A cysteine, set in a loop between two serines, is the most distinctive residue of this site on SH3 domain-binding glutamic acid-rich-like protein 1. Our binder is a helical minibinder of 92 residues. Every structure and change in binding described here comes from computation, not from experiment.

Target: MGPSLPSHPGHAPFSGRLRPLLAPSHAHPPQSLHQPPRMGIKVYIASSSCSTAMKKQQQDVLGFLEANKIEFEEIDIAANEENRKWMRENVPKESRPATGNPLPPRIFNDSRYLGDYEAFFEARENNAVYAFLGLTAPPGSKEAEALAKQQA

Starting design: GLTSAQLIRRLQAEKRVIALHRQRYAATGDLRNAEVIVRALRRAKRLIRRLQRVARRAGRDEAQNISFHIDMARPVIAESEQFLREVARANN

Modelled complex:
Amino acid sequence: MGPSLPSHPGHAPFSGRLRPLLAPSHAHPPQSLHQPPRMGIKVYIASSSCSTAMKKQQQDVLGFLEANKIEFEEIDIAANEENRKWMRENVPKESRPATGNPLPPRIFNDSRYLGDYEAFFEARENNAVYAFLGLTAPPGSKEAEALAKQQA
Amino acid sequence: GLTSAQLIRRLQAEKRVIALHRQRYAATGDLRNAEVIVRALRRAKRLIRRLQRVARRAGRDEAQNISFHIDMARPVIAESEQFLREVARANN
């Protein structure tokens, strides 16, 4: 898994796309401490962005997850102020711009912030996306092979 | 005057005009699309300035909402300006 060109996600449905009914159905913050919140990878995006760069970055992240059959939830902030507020409040201060608002895409595992597009891209360049996501690389993947070589 | 919500909707509409006419230019090469984009960009910048003035007198939540929509528009503006430079170069 060397660096791949940023690409648009495929047009056809992909079996690893679990957003609608199989992923948590609500794009809301975790609810209460008595029940575990819905767990898993969440990608905050703006569905109505007119920026070419932002659309491409969002597509690159979502497309990678779909192509690798990684379960995730897509959370739209464009028309949903609750999702927007949650993202703004849960991106760490050191990962926020000096002025203004953090912009999508932003990647979380549950409520734990993982990074922005640059962090994702860097992880992909280093064959370390599963580690970045807090997941185990599948056997036979380039990432798993790279890890095995380091241990040899 | 207009509320921040009305100004935001107008800003979003200008972003859509820009996107549409960039697509039409890509499909047709018709320079009239670039002229429409120039006007939409000018209007978007004026809307941002008006929103900034409203934000200075707004409460915290309203000012934050204004700030978000301005920040979402900035990449569109930068990309549109780059596009217009490319069109100008190609027709020089």

The binder's third helix supplies most of the contacts, while its first helix reaches that cysteine, the target's Cys50. Mutations are always in the binder, and each mutant is compared with the working design, the best so far.

## Mutant 1

Q: Is p.Met72Gln, in helix 3, a neutral change for binding?

A: No, it is predicted to be very detrimental. Met72 rests against the target's Met54 and Leu103, whereas the mutant cannot be placed reliably. A polar amide probably suits these greasy neighbours poorly.

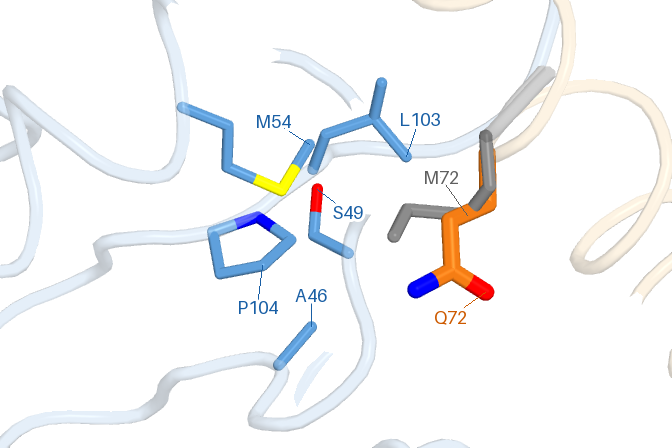
p.Met72Gln near the target's Met54 and Leu103, with the old side chain gray, the new one orange and target residues blue. The close-ups each come from a single predicted structure, whose polar contacts are dashed; some don't hold up in repeat predictions, and the text doesn't count them.

## Mutant 2

Q: Rate p.Arg16Phe and p.Arg22Tyr (helix 1) with p.Pro75Gln (helix 3): helps, hurts or neutral?

A: Hurts badly, by prediction. Position 16 still grazes the target's Cys50, and position 22 loses its faint touch on Thr52. Gln75 leans on the target's Leu103, where proline met Ser51, and the binder's Met72 loses Leu103. Glutamine may displace the methionine, but no mutation can be blamed individually.

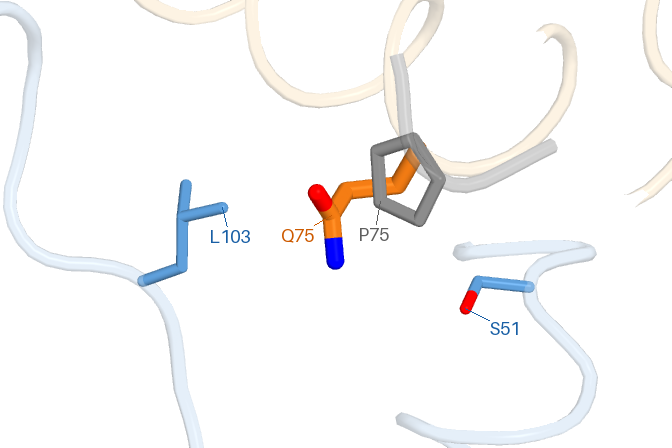
p.Pro75Gln beside the target's Ser51 and Leu103.

## Mutant 3

Q: Can p.Phe68Ser, in helix 3, be regarded as beneficial?

A: No, a large loss is predicted. The ring lies against the target's Ile77, Arg84 and Asn101; with serine, no dependable binding position emerges. Such a small, polar side chain presumably leaves that surface uncovered.

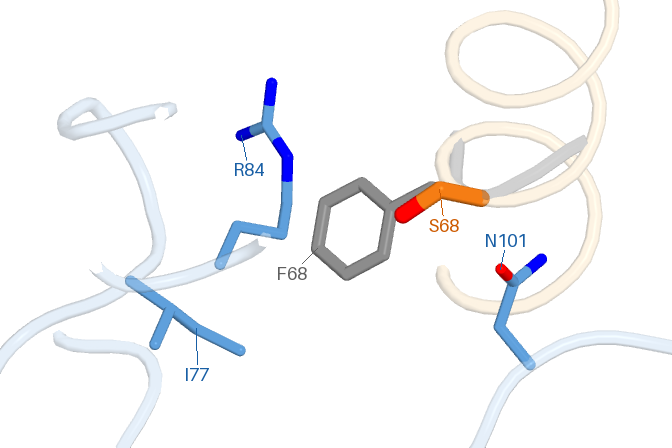
p.Phe68Ser, overlaid on the earlier pose, with the target's Ile77, Arg84 and Asn101.

## Mutant 4

Q: Is p.Pro75Val, in helix 3, neutral for binding?

A: No, it is predicted to be beneficial, and this becomes the working design. Proline sits against the target's Ser51, while valine only brushes Ser51 and Leu103, so contacts do not explain the gain. Valine may help by restoring a helical backbone hydrogen bond while staying nonpolar.

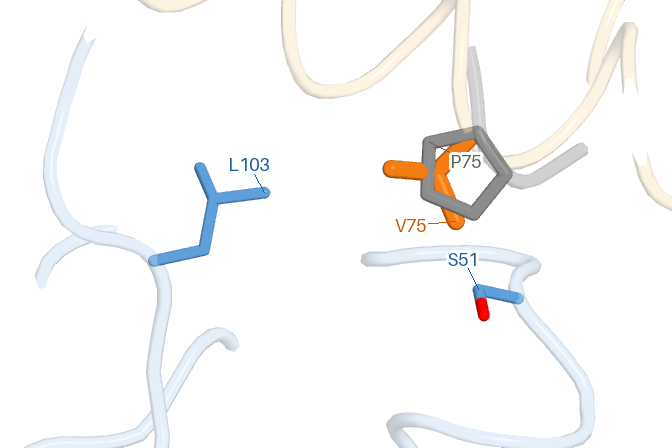
p.Pro75Val with the target's Ser51 and Leu103.

## Mutant 5

Q: How would you rate p.Arg16Thr, p.Met72Ile and p.Glu79Arg together?

A: They hurt predicted binding severely, leaving the binder's placement uncertain. In the working design, Arg16 skims the target's Cys50, Met72 contacts Ser49 and Met54, and Glu79, in helix 3, hydrogen-bonds to Ser51 and the backbone of Thr52 and Ala53. Arginine cannot accept those bonds as glutamate can, though the other mutations may contribute.

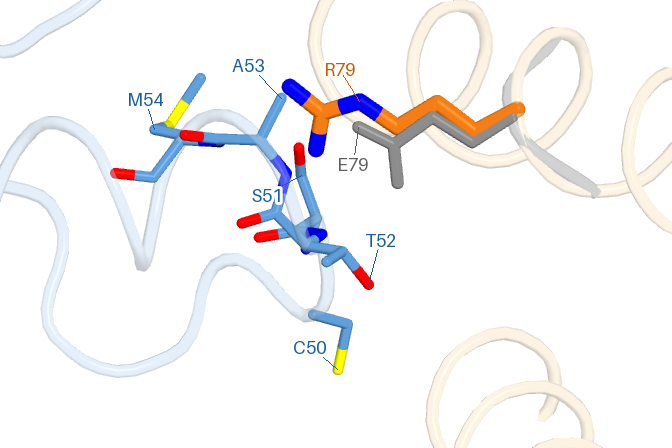
p.Glu79Arg, overlaid on the earlier pose, near the target's Ser51, Thr52 and Ala53.

## Mutant 6

Q: Can p.Val75Ser be considered beneficial for engaging the target?

A: No, it is computed to be strongly detrimental. Serine keeps a light touch on the target's Ser51 but none on Leu103. The binder's Gln12 and Lys15 gain hydrogen bonds to the target's Ser49, and Met72 reaches Cys50, yet Lys15 and Val76 leave Cys50 and Glu79 loses its bond to Ser51. Removing proline is apparently not enough; valine's nonpolar bulk seems to matter.

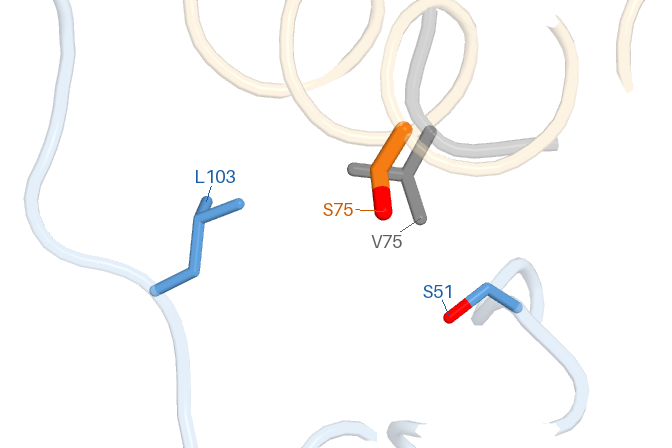
p.Val75Ser with the target's Ser51 and Leu103.

## Mutant 7

Q: Is p.Gln82Arg, in helix 3, a neutral change?

A: Yes, it is predicted to be about neutral, and the working design stays. Neither side chain keeps contact with the target, which probably explains why the added charge matters little.

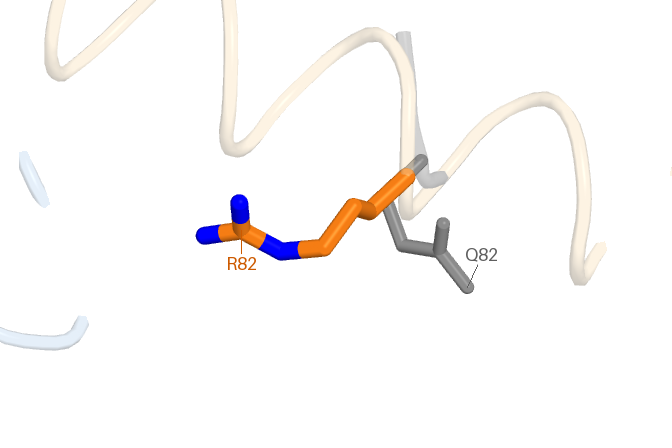
p.Gln82Arg, with no target residue near enough to draw.

## Mutant 8

Q: Does p.Glu79Asn help, hurt or do neither?

A: It hurts greatly in the prediction, and no convincing complex forms. Glutamate bonds to the target's Ser51 and the backbone of Thr52 and Ala53, where a helix begins. Free backbone NH groups at a helix start welcome a negative charge, and asparagine, shorter and uncharged, is probably a poor substitute.

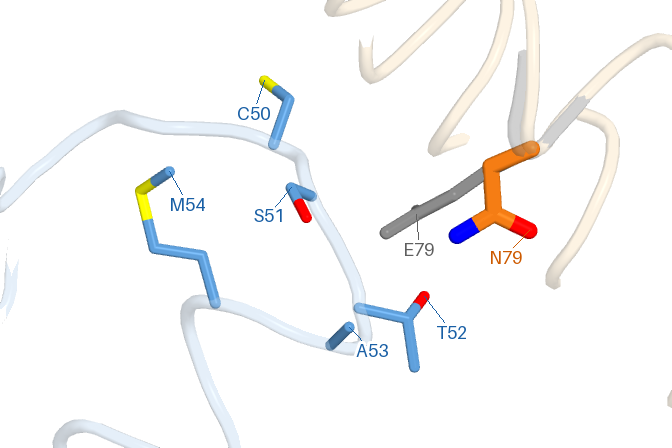
p.Glu79Asn, overlaid on the earlier pose, near the target's Ser51, Thr52 and Ala53.

## Mutant 9

Q: With Val75 in place, can p.Met72Gln be regarded as beneficial?

A: No, the predicted loss is again large. Methionine here lies against the target's Ser49 and Met54, and glutamine leaves the pose unresolved. The two are similar in length, so polarity is the likelier problem.

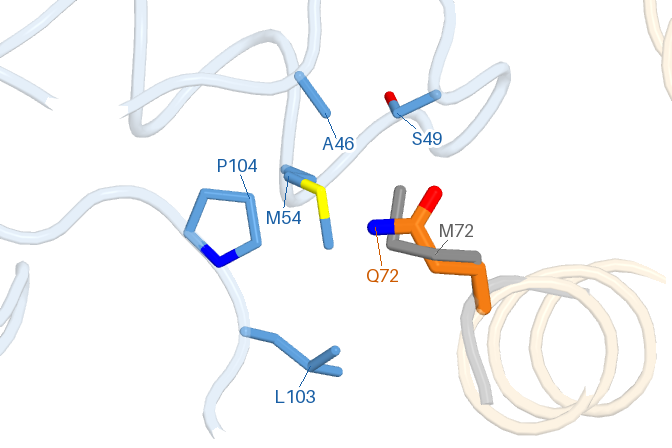
p.Met72Gln, overlaid on the earlier pose, among the target's Ser49, Met54 and Leu103.

## Mutant 10

Q: Is p.Lys15Ile (helix 1) with p.Gln64Glu and p.Asp71Glu (helix 3) neutral?

A: No, the combination is predicted to be detrimental. Ile15 keeps lysine's contact with the target's Cys50, Glu64 trades a hydrogen bond to Arg88 for a salt bridge, and the binder's Phe68 gains the target's Ala78. Glu71 presses on the target's Gly100 and Asn101 but keeps only the backbone bond of aspartate's two to Asn101, and the binder's Ser67 loses a backbone bond there too. Disturbing this network may outweigh the salt bridge, though the mutations are not separated.

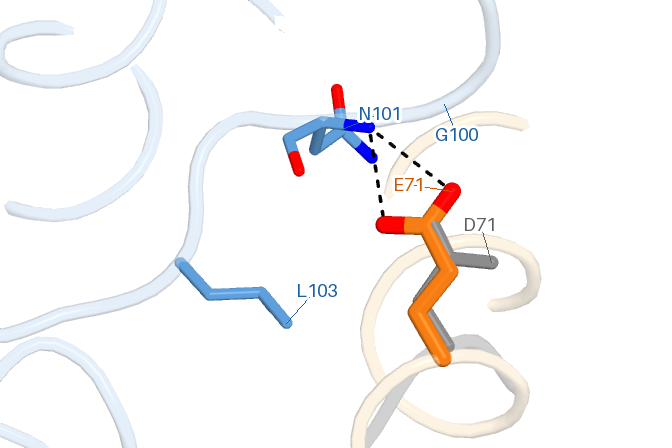
p.Asp71Glu beside the target's Gly100, Asn101 and Leu103.

## Mutant 11

Q: Rate p.Asp61Arg, p.Phe68His and p.Met72Gln, all in helix 3: helps, hurts or neutral?

A: Hurts heavily, as modelled, with no trustworthy placement. Asp61 only grazes the target's Glu81, but Phe68 covers Ile77 and Arg84, and Met72 meets Ser49 and Met54. Gln72 is damaging by itself, so we learn little about the other two.

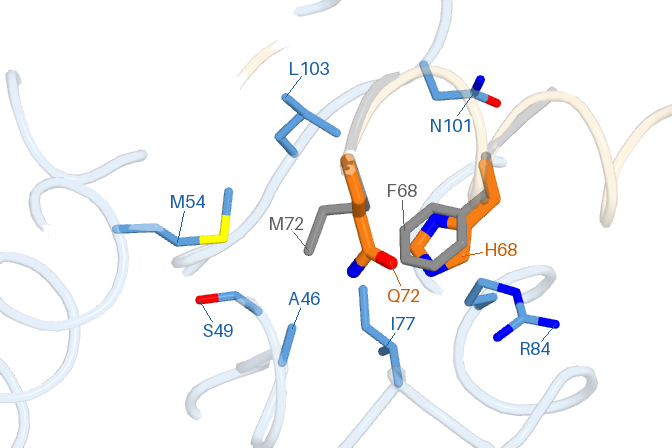
p.Met72Gln and p.Phe68His, overlaid on the earlier pose, with the target's Met54, Ile77, Arg84 and Leu103.

## Mutant 12

Q: Can p.Asn65Asp, p.Ser67Asp and p.Met72Arg, all in helix 3, be called beneficial?

A: No, predicted binding falls steeply and the arrangement becomes uncertain. Asn65 hydrogen-bonds to the target's Arg84, and Ser67 to Asn101. Both become charged, as does Met72 beside the target's Met54. Burying arginine there is plausibly costly, but its share is unknown.

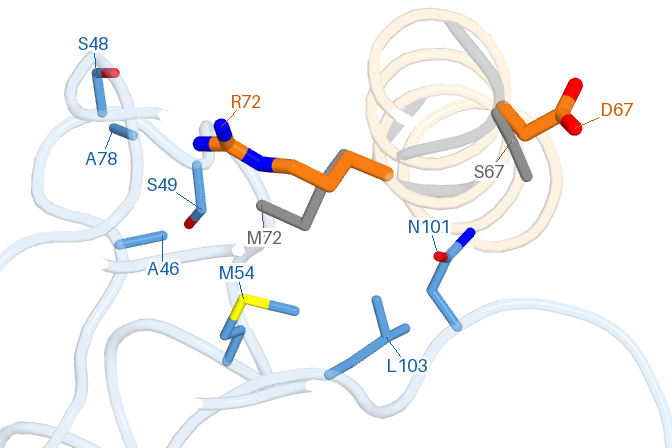
p.Met72Arg and p.Ser67Asp, overlaid on the earlier pose, with the target's Met54, Asn101 and Leu103.

## Mutant 13

Q: Are p.Thr3Ser (opening loop), p.Lys15Gln (helix 1) and p.Leu41Met (helix 2) neutral together?

A: No, they are predicted to be beneficial, and all three enter the working design. Positions 3 and 41 have no lasting target contact before or after, and Gln15 rests on the target's Cys50 as lysine does. The binder's Asp71 adds packing against the target's Asn101, but the contacts offer no clear cause, and no single mutation earns the credit.

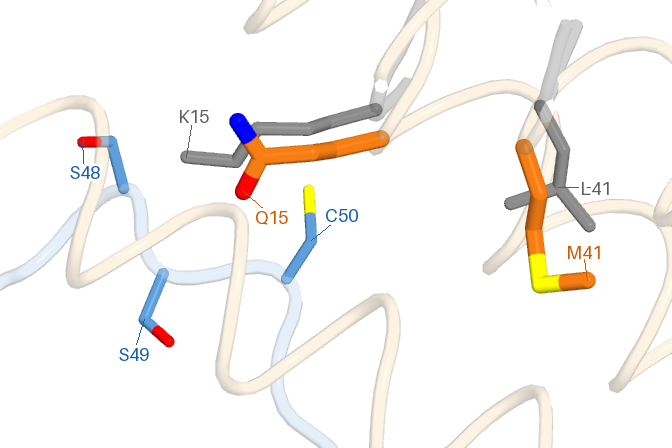
p.Lys15Gln and p.Leu41Met, with the target's Ser48, Ser49 and Cys50.

## Mutant 14

Q: How would you rate p.Gly1Pro, at the start of the chain?

A: Roughly neutral by prediction, so it is not kept. Neither residue engages the target. The binder's Asp71 loses its packing on the target's Asn101, apparently at little cost.

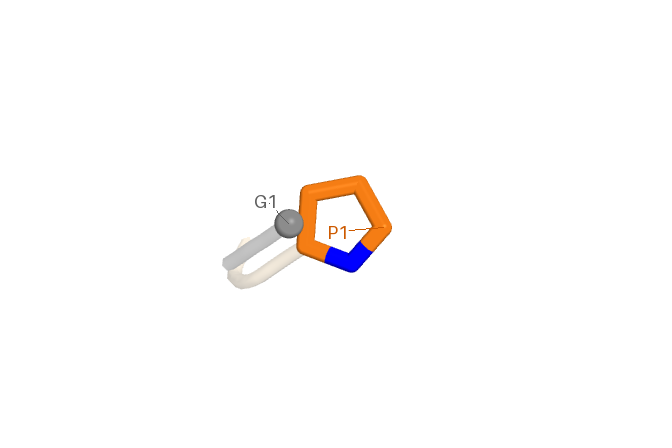
p.Gly1Pro, with no target residue within drawing range.

## Mutant 15

Q: Can p.Asp71Asn be regarded as beneficial?

A: No, it is expected to be highly detrimental. Aspartate bonds to both the backbone and side chain of the target's Asn101; asparagine merely skims Gly100, Asn101 and Leu103. The binder's Ser67 also loses its backbone bond to Asn101. With shape nearly unchanged, the charged pair of accepting oxygens seems to be what counts.

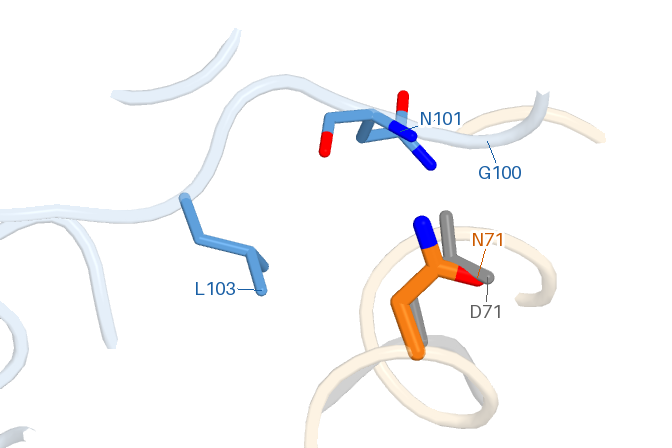
p.Asp71Asn beside the target's Gly100, Asn101 and Leu103.

## Mutant 16

Q: Is p.Arg22Asn, in helix 1, neutral for binding?

A: Yes, the prediction hardly moves, and the working design stands. Arginine's slight touch on the target's Thr52 disappears, as does the packing of the binder's Asp71 on the target's Asn101. Both seem dispensable.

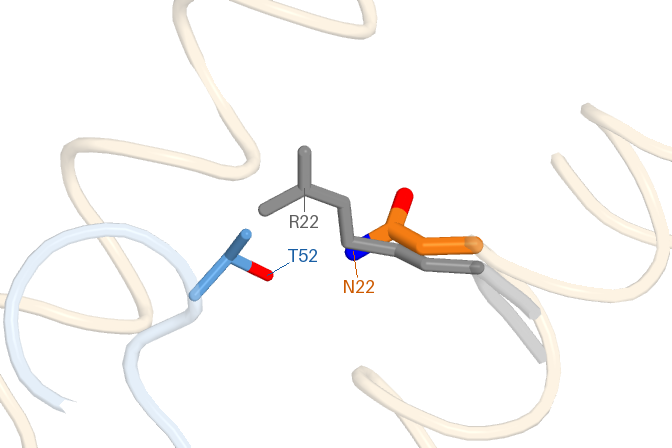
p.Arg22Asn near the target's Thr52.

## What the target wants

The best design is mutant 13, carrying p.Thr3Ser, p.Lys15Gln, p.Leu41Met and p.Pro75Val. It is predicted to bind far better than the starting design, with a confidently modelled interface.

Final design: GLSSAQLIRRLQAEQRVIALHRQRYAATGDLRNAEVIVRAMRRAKRLIRRLQRVARRAGRDEAQNISFHIDMARVVIAESEQFLREVARANN

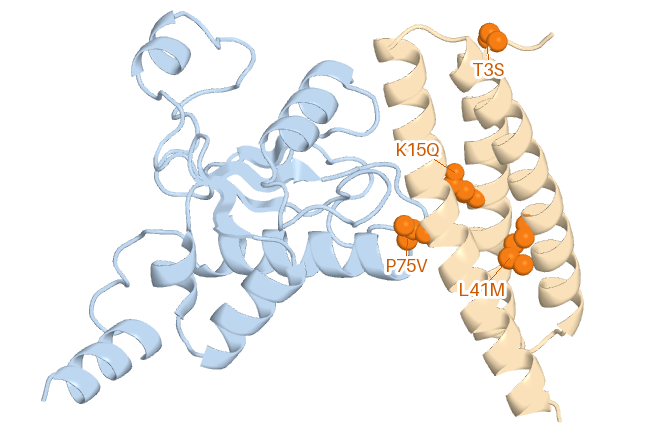
The final complex, target pale blue and binder pale orange, with side chains that differ from the start as orange spheres.

The predictions favor a helix with a nonpolar centre: Phe68 against the target's Ile77, Arg84 and Leu103, and Met72 against Ser49, Met54 and Leu103. Two acids flank it, Asp71 bonding to the target's Asn101 and Glu79 to Ser51 and the backbone of Thr52 and Ala53. At binder position 75, valine fares better than proline or serine.

Around these, the binder's Gln15 and Val76 cover the target's Cys50, while Gln64, Asn65 and Ser67 meet the target's Arg88, Arg84 and Asn101 respectively; none of these five is changed in isolation. Binder positions 1, 22 and 82 tolerate the single mutations tried. The predictions argue against polar replacements at 68, 72 and 75, and against trading either acid for an uncharged amide.